The binder covered a mostly hydrophobic patch on a bacterial Trm112 family protein: a short helix near the N-terminus, the stretches on either side of it, and a separate loop where acidic and aliphatic residues sit together. The binder was an antibody Fv, numbered here sequentially along each chain. All the structures and binding changes below were predicted by computation, and none was observed in an experiment.

Target: MALQPWFAQLLVCPESKKPLIYFRDENFLFCPDSKLKYRIEDDIPVLLVDEAERLSDERVAELLAAAREQGLVS

Starting design: VH: EVQLQQSGAELVRAGSSVKMSCKASGYTFTDYLINWVKQRPGQGLEWIGYIFPLQDVAKYNEKFKGKTTLTVDKSSSTAYMQLRSLTSEDSAVYFCARLETRGGTAAFAYWGQGTTLTVSS VL: DISMTQGTSSLSARLGDRVTISCRASQDISNYLNWYQQKPDGTVSLLIYYANRLRSGVPSRFSGSGSGTDYSLTISTLEQEDIATYFCQQTNSPPFTFGGGTKLEIK

Computed backbone of the complex, before any changes:
């Protein structure tokens, strides 16, 4: 199951302290500011910087474009 | 085994503050929201708010926003609720409960035993 | 805020009766509807979540039904231990509101 919208909306990046972008279909959380991708295990967000995937600038740009396409950012 | 153990009954004077606790065990404390619920004698249940221990972020029912403060101590796996400016309307049993989110549950699957607060004039 | 209305505040029934408790939400809650039992000693426990899913360890005589705004809890064969107050709750969105409760007594 995907995260409920109200729960996803409260999540912030532990490094940047900014709101995370939730990709519902792919089921992960993304911080464009810190360039980190956080996984979700068994509907529990794994919000640990040490376990996050650090993303290239190219990948960050791709995810931001996808977020705009899906209406996840303004 | 998941357990929420709440602090003991409180008898306090009107105008003062009180802080009660909810000690969690049997699970990873930071993974789940702790919710607080009020029940006045012979009355229904009112949701006060929740706190997400991982991020120390609380959300309050607007009715309780000026009355309550929710905090956590991650090192002791304990959630706290402080009530300020106590009146007789604050006399109630207060529960903590863990919100279960796995598998689309979205329910309070584990409840503490409740803390009775009596506010005297 | 989503208000939750239970159809009655108290209900008397006989052992062995089929009992149904209703709950209505002020707007669609997408089956995020839970049922709780509060025993006379004050203990609260989850019975049903997501409208119709039975919590592990809860007797099969309990069932939930409904969708949208209208939901029900049914006890197929009332037993003495079912003396309690029953609350519905929505968890579709905060604030997580409860119904007013239905106190079940056995005559």
């Amino acid at each position: 199951m995907a995260l409920q919208p109200w729960f996803a909306q409260l999540l912030v990046c532990p490094e940047s302290k900014k709101p995370l972008i939730y990709f519902r279909d792919e089921n992960f959380l993304f911080c464009p500011d810190s360039k980190l991708k956080y996984r979700i295990e068994d509907d529990i967000p794994v919000l640990l910087v040490d376990e996050a995937e650090r993303l290239s600038d190219e990948r960050v740009a791709e995810l931001l474009a996808a977020a705009r396409e899906q209406g996840l950012v303004s | 085994e998941v357990q929420l153990q709440q602090s003991g009954a409180e008898l306090v004077r009107a105008g003062s503050s009180v802080k009660m606790s909810c000690k969690a065990s049997g699970y990873t404390f930071t993974d789940y929201l702790i919710n607080w619920v009020k029940q006045r004698p012979g009355q229904g249940l009112e949701w006060i708010g929740y706190i997400f221990p991982l991020q120390d972020v609380a959300k309050y029912n607007e009715k309780f926003k000026g009355k309550t403060t929710l905090t956590v101590d991650k090192s002791s796996s304990t959630a706290y609720m402080q009530l300020r400016s106590l009146t007789s309307e604050d006399s109630a049993v207060y529960f903590c409960a863990r919100l279960e989110t796995r598998g689309g549950t979205a329910a309070f699957a584990y409840w503490g035993q409740g803390t009775t607060l009596t506010v005297s004039s | 805020d989503i208000s939750m209305t239970q159809g009655t505040s108290s209900l008397s029934a006989r052992l062995g009766d089929r009992v149904t408790i209703s709950c209505r939400a002020s707007q669609d809650i997408s089956n995020y509807l839970n049922w709780y039992q509060q025993k006379p000693d004050g203990t609260v426990s989850l019975l049903i979540y997501y409208a119709n899913r039975l919590r592990s360890g809860v007797p099969s005589r309990f069932s939930g039904s409904g969708s949208g705004t209208d939901y029900s809890l049914t006890i197929s064969t009332l037993e003495q231990e079912d003396i309690a107050t029953y609350f519905c709750q929505q968890t579709n969105s905060p604030p997580f509101t409860f119904g007013g409760g239905t106190k079940l007594e056995i005559k």

## Round 1: heavy 50

Heavy Tyr50Ala, in CDR-H2, improved predicted binding. The tyrosine had rested against Trp6 and Leu10 on the target helix, whereas alanine made no persistent contact. Heavy Phe52 also lost target Leu10, and heavy Gln55 gained target Leu47. Perhaps the ring had been crowding the helix, though the contacts alone did not explain the gain. Ala50 went into the working design.

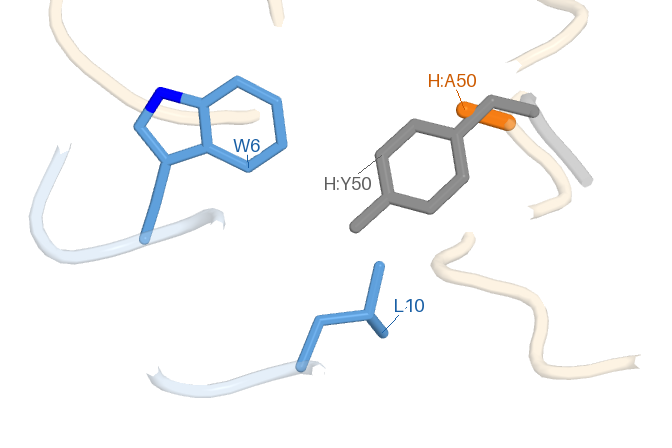
Heavy Tyr50Ala beside target Trp6 and Leu10, with the old side chain gray, the new one orange and the target's residues blue. Only one of the repeated predictions is pictured each time, with dashes for its possible hydrogen bonds; the text counts only contacts that most of the models share.

## Round 2: heavy 99 and 102

Heavy Leu99Tyr/Arg102Asp, both in CDR-H3, was expected to leave binding about unchanged. Tyr99 kept the leucine's contact with target Trp6 and added a hydrogen bond to target Gln4. Asp102 gave up the arginine's salt bridge to target Asp42 and only grazed Asp42 and Asp43, while heavy Thr101 picked up a hydrogen bond to the Asp43 backbone. Gains and losses may have cancelled, and neither substitution was kept.

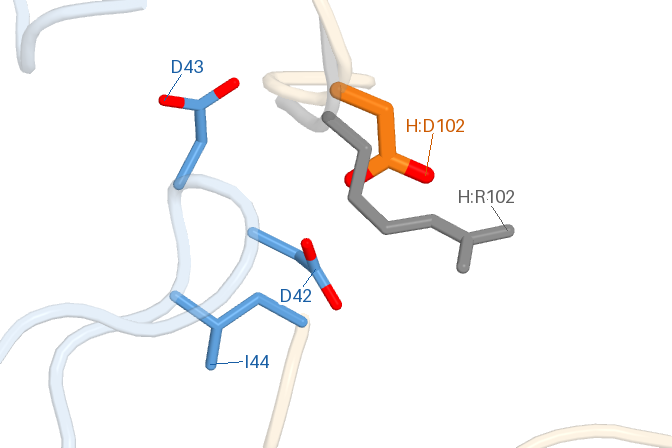
Heavy Arg102Asp beside target Asp42, Asp43 and Ile44.

## Round 3: heavy 52 and light 94

Incorporating heavy Phe52Met/light Pro94Phe did not appreciably alter predicted affinity. Methionine retained target Leu11 and reached Leu10, and the new phenylalanine in CDR-L3 added Leu10 to the proline's contact with target Trp6. The backbone of light Thr91 gained a hydrogen bond to Trp6, but heavy Leu33 lost touch with that residue. The hydrophobic contacts seemed to have been reshuffled for no net benefit, so the working design stood.

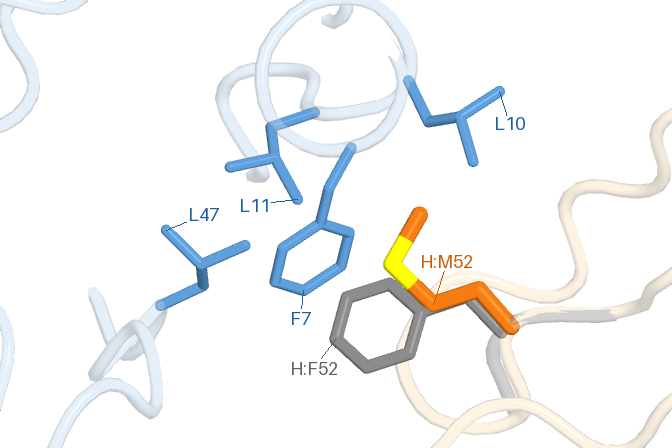
Heavy Phe52Met among target Phe7, Leu10, Leu11 and Leu47.

## Round 4: heavy 55 and 103

Heavy Gln55Lys/Gly103Asp, compared with the working design, produced far looser predicted binding, and the complex could not be modelled reliably. Gln55 had hydrogen-bonded to the backbone of target Val12 while lying against Val12 and Leu47. The Gly103 backbone had bonded to target Asp43. Lysine might have been awkward among those aliphatic groups, or aspartate beside another acid, but this round could not separate the two. The pair was dropped.

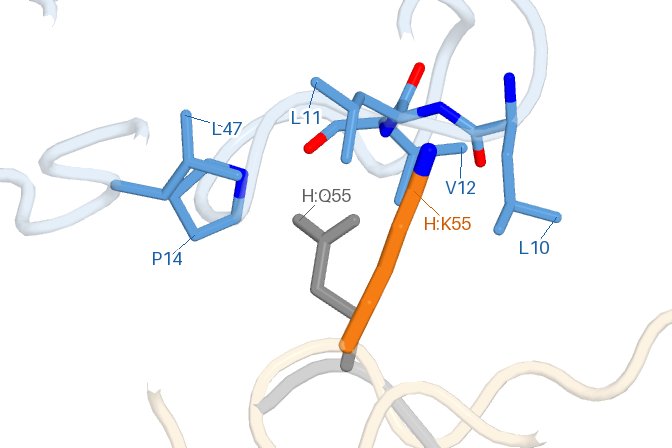
Heavy Gln55Lys, laid onto the earlier design's pose, near target Leu11, Val12 and Leu47.

## Round 5: heavy 33

The model suggested that heavy Leu33Asn greatly hindered recognition of the target, again leaving no dependable binding position. This CDR-H1 leucine had sat against both Trp6 and Phe7 of the target helix. Asparagine is similar in size, but its amide needs hydrogen-bond partners, which aromatic faces supply poorly. The likely cost was therefore polarity in a greasy spot, and leucine stayed.

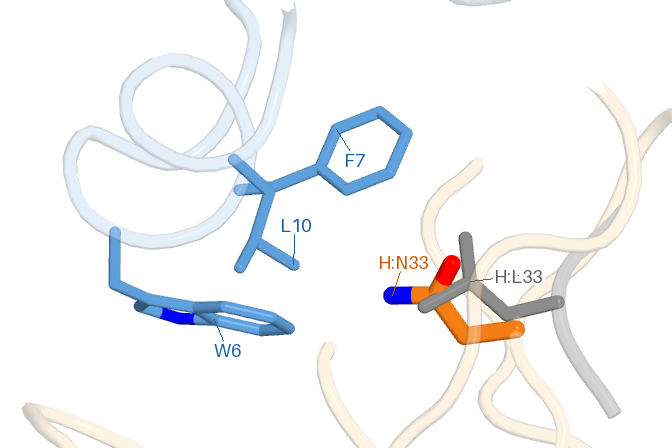
Heavy Leu33Asn beside target Trp6, Phe7 and Leu10.

## Round 6: heavy 52

Carrying heavy Phe52Tyr, the binder was predicted to attach more firmly. Phenylalanine had been touching target Leu11, and tyrosine held on to it while also reaching target Phe7. No hydrogen bond appeared for the hydroxyl, so the benefit probably came from a fuller fit against the helix and the residue just beyond it. Tyr52 joined Ala50 in the working design.

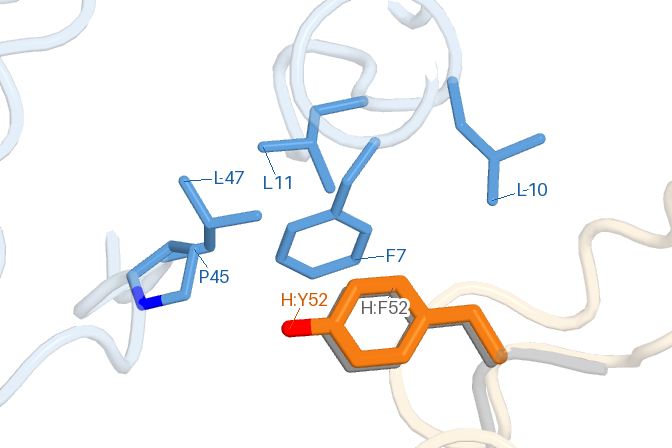
Heavy Phe52Tyr among target Phe7, Leu10, Leu11, Pro45 and Leu47.

## Round 7: light 93

For light Ser93Gly, the bottom line was essentially unaffected binding in the model. Serine and glycine each just brushed target Trp6. With so little contact at this CDR-L3 position, the hydroxyl apparently had little to contribute, and the extra backbone freedom brought no evident advantage. Serine was retained.

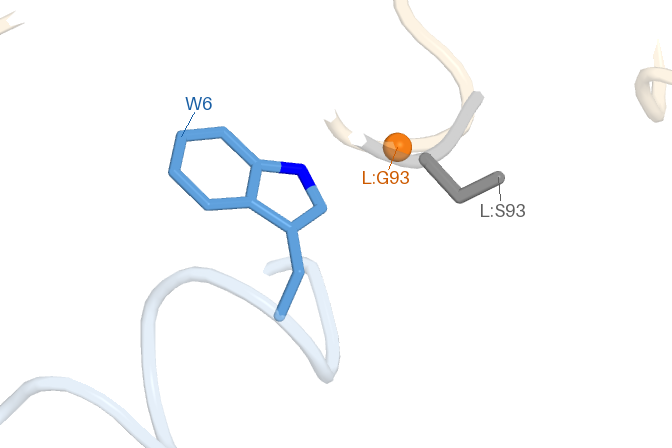
Light Ser93Gly next to target Trp6.

## Round 8: heavy 102 and light 91

Heavy Arg102Asp/light Thr91Tyr was expected to weaken binding severely, and no trustworthy arrangement of the complex emerged. Arg102 had formed a salt bridge with target Asp42 and leaned on Ile44, and the Thr91 backbone had hydrogen-bonded to target Gln4. Asp102 had been tolerated in round 2, which cast some suspicion on the bulky Tyr91, although Tyr99 might have compensated for the charge reversal then. Neither substitution went forward.

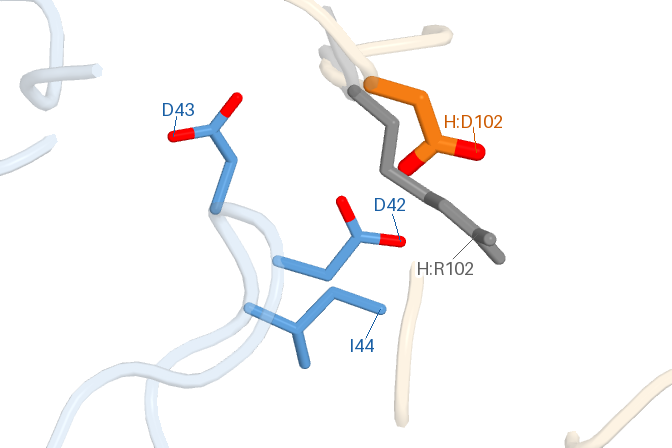
Heavy Arg102Asp, laid onto the earlier design's pose, beside target Asp42, Asp43 and Ile44.

## Round 9: heavy 31

Introducing heavy Asp31Trp made no real difference to computed affinity. Both side chains lay against target Ile44, and the much larger indole found no additional partner. A hydrophobic ring might seem the better neighbour for isoleucine, but this CDR-H1 position was probably too exposed to reward it. Asp31 remained.

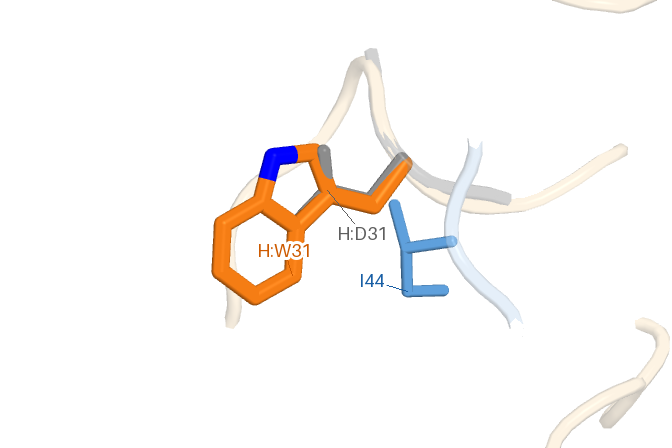
Heavy Asp31Trp against target Ile44.

## Round 10: heavy 103

Heavy Gly103Arg gave predicted binding roughly equivalent to that of the working design. The backbone hydrogen bond to target Asp43 survived, and the arginine added a salt bridge to Asp42. The charges were complementary, but an exposed ion pair often barely repays the cost of shedding water and fixing a long side chain, which may have been the case here. Arginine was not adopted.

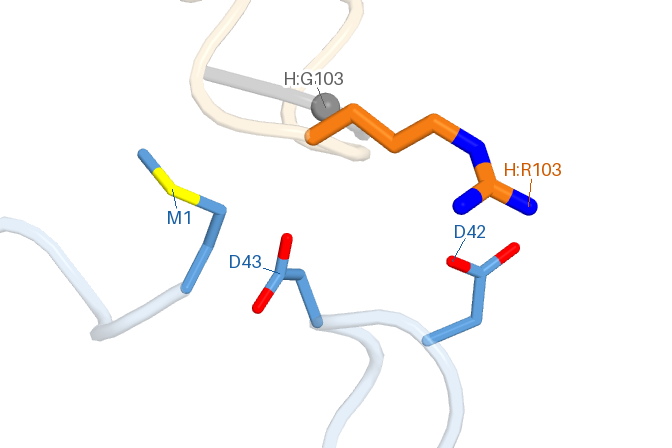
Heavy Gly103Arg near target Met1, Asp42 and Asp43.

## Round 11: light 94

According to the model, light Pro94Leu hindered recognition. Leucine touched target Trp6 as proline had, but heavy Leu33 lost Trp6 and heavy Val57 lost target Leu10. New contacts from heavy Tyr52 to Leu10 and from the light Thr91 backbone to Trp6 did not make up the difference. Leucine may have unsettled the helix without the reach to Leu10 that phenylalanine showed in round 3, where a second substitution was also present. Proline was kept.

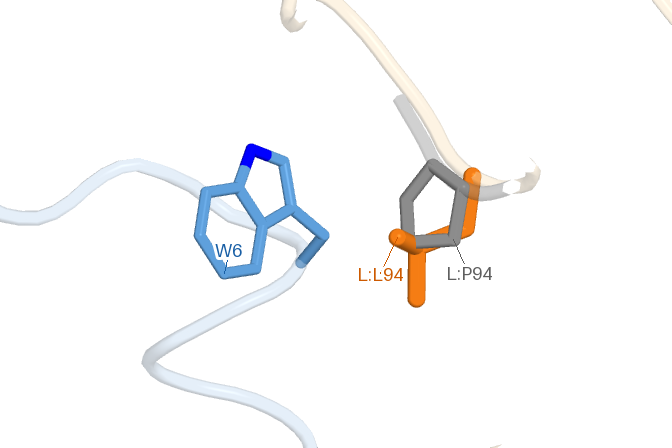
Light Pro94Leu against target Trp6.

## Round 12: heavy 59

With heavy Lys59Arg, the binder was expected to hold the target about as firmly as before. Lysine had skimmed target Leu10, and arginine skimmed both Leu10 and Trp6. The swap preserved the charge, and neither neighbour offered an acidic partner for the guanidinium, so there was presumably little to gain. The working design kept lysine.

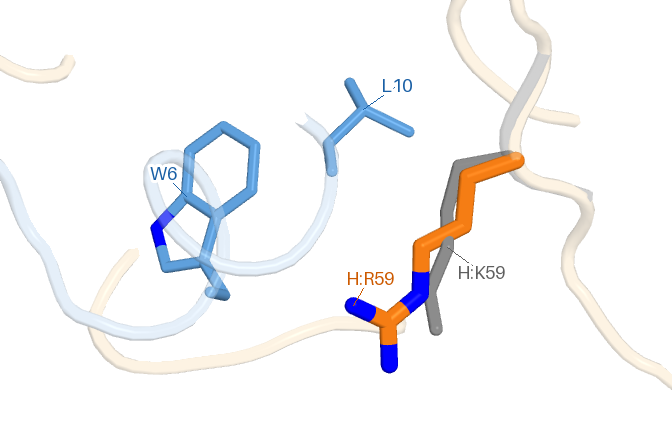
Heavy Lys59Arg near target Trp6 and Leu10.

## Round 13: heavy 100 and 103

The verdict on heavy Glu100Leu/Gly103Asp was greatly improved predicted binding, with the binder shifting on the target. Position 100 made no lasting target contact before or after. Where glycine had bonded to target Asp43, Asp103 lay against Leu3 and Asp43 and formed a backbone-to-backbone hydrogen bond with Gln4, despite the nearby like charge. Heavy Arg102 now bonded to the backbone of target Asp42, the heavy Gly104 backbone bonded to Trp6, and heavy Ala50 met Trp6. Heavy Leu54 let go of target Leu47, heavy Leu99 of Trp6, and light Tyr32 of Gln4.

The gain plausibly came from reseating CDR-H3 against the target's N-terminal segment. Leu100 could have helped by shaping the loop or removing a negative charge, so neither substitution could take sole credit. Both were carried forward. Since Asp103 was acceptable here, Lys55 became the likelier culprit in round 4, though the backgrounds differed.

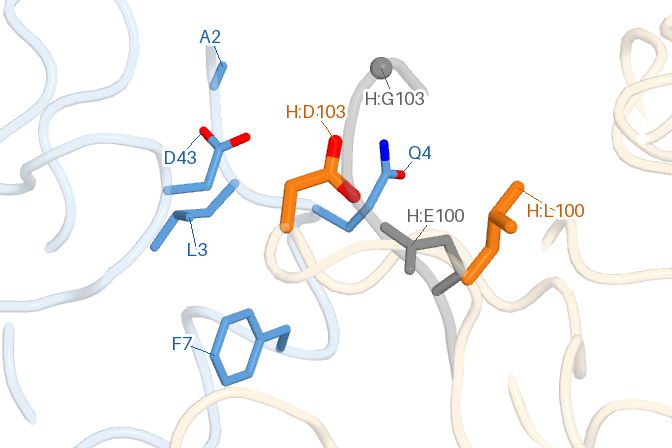
Heavy Glu100Leu/Gly103Asp, with the old binder laid onto the new pose, near target Leu3, Gln4, Phe7 and Asp43.

## Round 14: heavy 103

Heavy Asp103Tyr was predicted to weaken binding sharply. Tyrosine kept target Leu3 and Asp43 and added Phe7, but the backbone bond to Gln4 disappeared. So did the heavy Arg102 bond to the target Asp42 backbone and the heavy Ala50 contact with Trp6. Heavy Ala106 gained target Trp6 and light Tyr32 regained Gln4, yet the ring appeared to have disturbed the seating of the loop. Asp103 stayed.

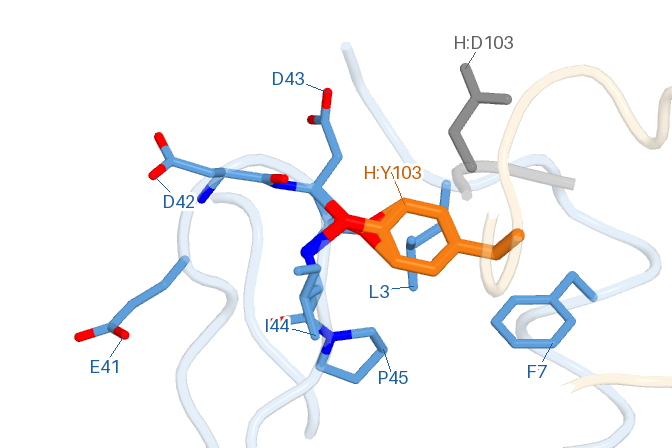
Heavy Asp103Tyr among target Leu3, Phe7, Asp42, Asp43 and Ile44.

## Round 15: heavy 52

Incorporating heavy Tyr52Val greatly reduced computed affinity. Valine still touched target Phe7 and picked up Leu10, but it lost Leu11, which phenylalanine, methionine and tyrosine had all reached. A short, branched side chain was probably unable to fill this space, however hydrophobic it was. Tyr52 was retained.

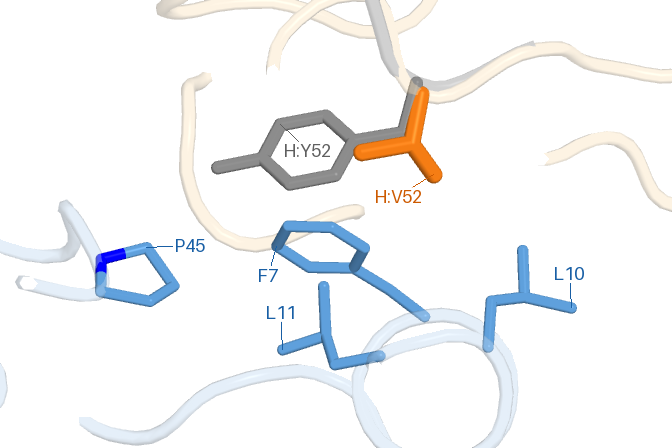
Heavy Tyr52Val among target Phe7, Leu10, Leu11 and Pro45.

## Round 16: heavy 103

Set against the working design, heavy Asp103Leu produced much looser modelled binding. Leucine touched only target Asp43, giving up Leu3 and the backbone bond to Gln4. Heavy Ala50 lost target Trp6, and the hydrogen bonds from heavy Arg102 and Gly104 vanished, while light Tyr32 and Thr91 returned to Gln4. Leucine is close to aspartate in shape, so bulk alone seemed an unlikely explanation. The carboxylate may have supported the loop conformation that made those bonds possible, and aspartate was kept.

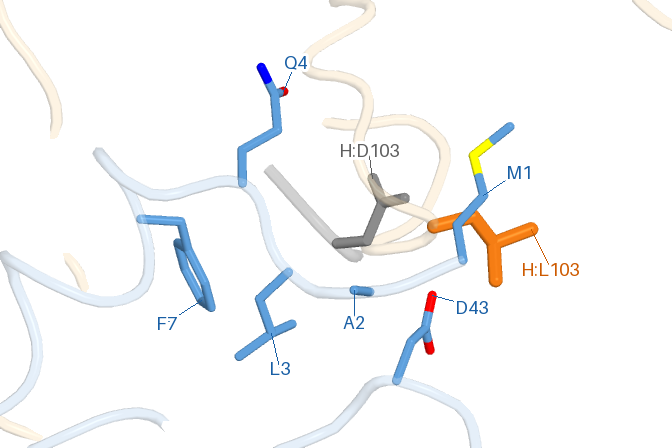
Heavy Asp103Leu near target Leu3, Gln4, Phe7 and Asp43.

## What this target wanted

The best design was that of round 13, carrying heavy Tyr50Ala/Phe52Tyr/Glu100Leu/Gly103Asp with an unchanged light chain. It was predicted to bind far better than the starting design, and its interface was modelled with confidence.

Final design: VH: EVQLQQSGAELVRAGSSVKMSCKASGYTFTDYLINWVKQRPGQGLEWIGAIYPLQDVAKYNEKFKGKTTLTVDKSSSTAYMQLRSLTSEDSAVYFCARLLTRDGTAAFAYWGQGTTLTVSS VL: DISMTQGTSSLSARLGDRVTISCRASQDISNYLNWYQQKPDGTVSLLIYYANRLRSGVPSRFSGSGSGTDYSLTISTLEQEDIATYFCQQTNSPPFTFGGGTKLEIK

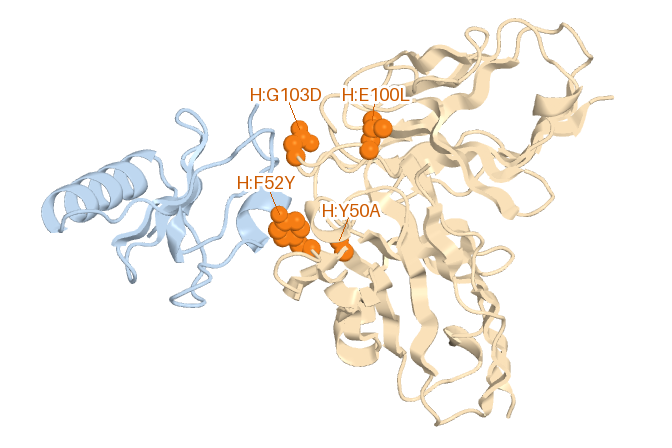
The whole final complex, with the target pale blue, the binder pale orange and the side chains that differ from the start as orange spheres.

The predictions favored a close hydrophobic fit around target Trp6, Phe7, Leu10 and Leu11. That meant a nonpolar side chain at heavy 33, a small one at heavy 50 and a long-reaching one, best tyrosine, at heavy 52. Light Pro94 and Phe96 flanked Trp6, heavy Val57 and Lys59 covered Leu10, and heavy Gln55 supplied an amide for the target Val12 backbone.

In CDR-H3, they favored Leu100 together with Asp103, an arrangement in which heavy Arg102, Asp103 and Gly104 hydrogen-bonded to target Asp42, Gln4 and Trp6. Each of those bonds involved backbone, and loop seating seemed to matter more than simple charge matching. Extra bulk at heavy 31, an added salt bridge from heavy 103 and modest swaps at heavy 59 or light 93 brought no predicted gain.

The substitutions the predictions advised against were asparagine at heavy 33, valine at heavy 52, leucine at light 94, and tyrosine or leucine in place of heavy Asp103. Lysine at heavy 55 and tyrosine at light 91 were also suspect, though each was tried only alongside another change.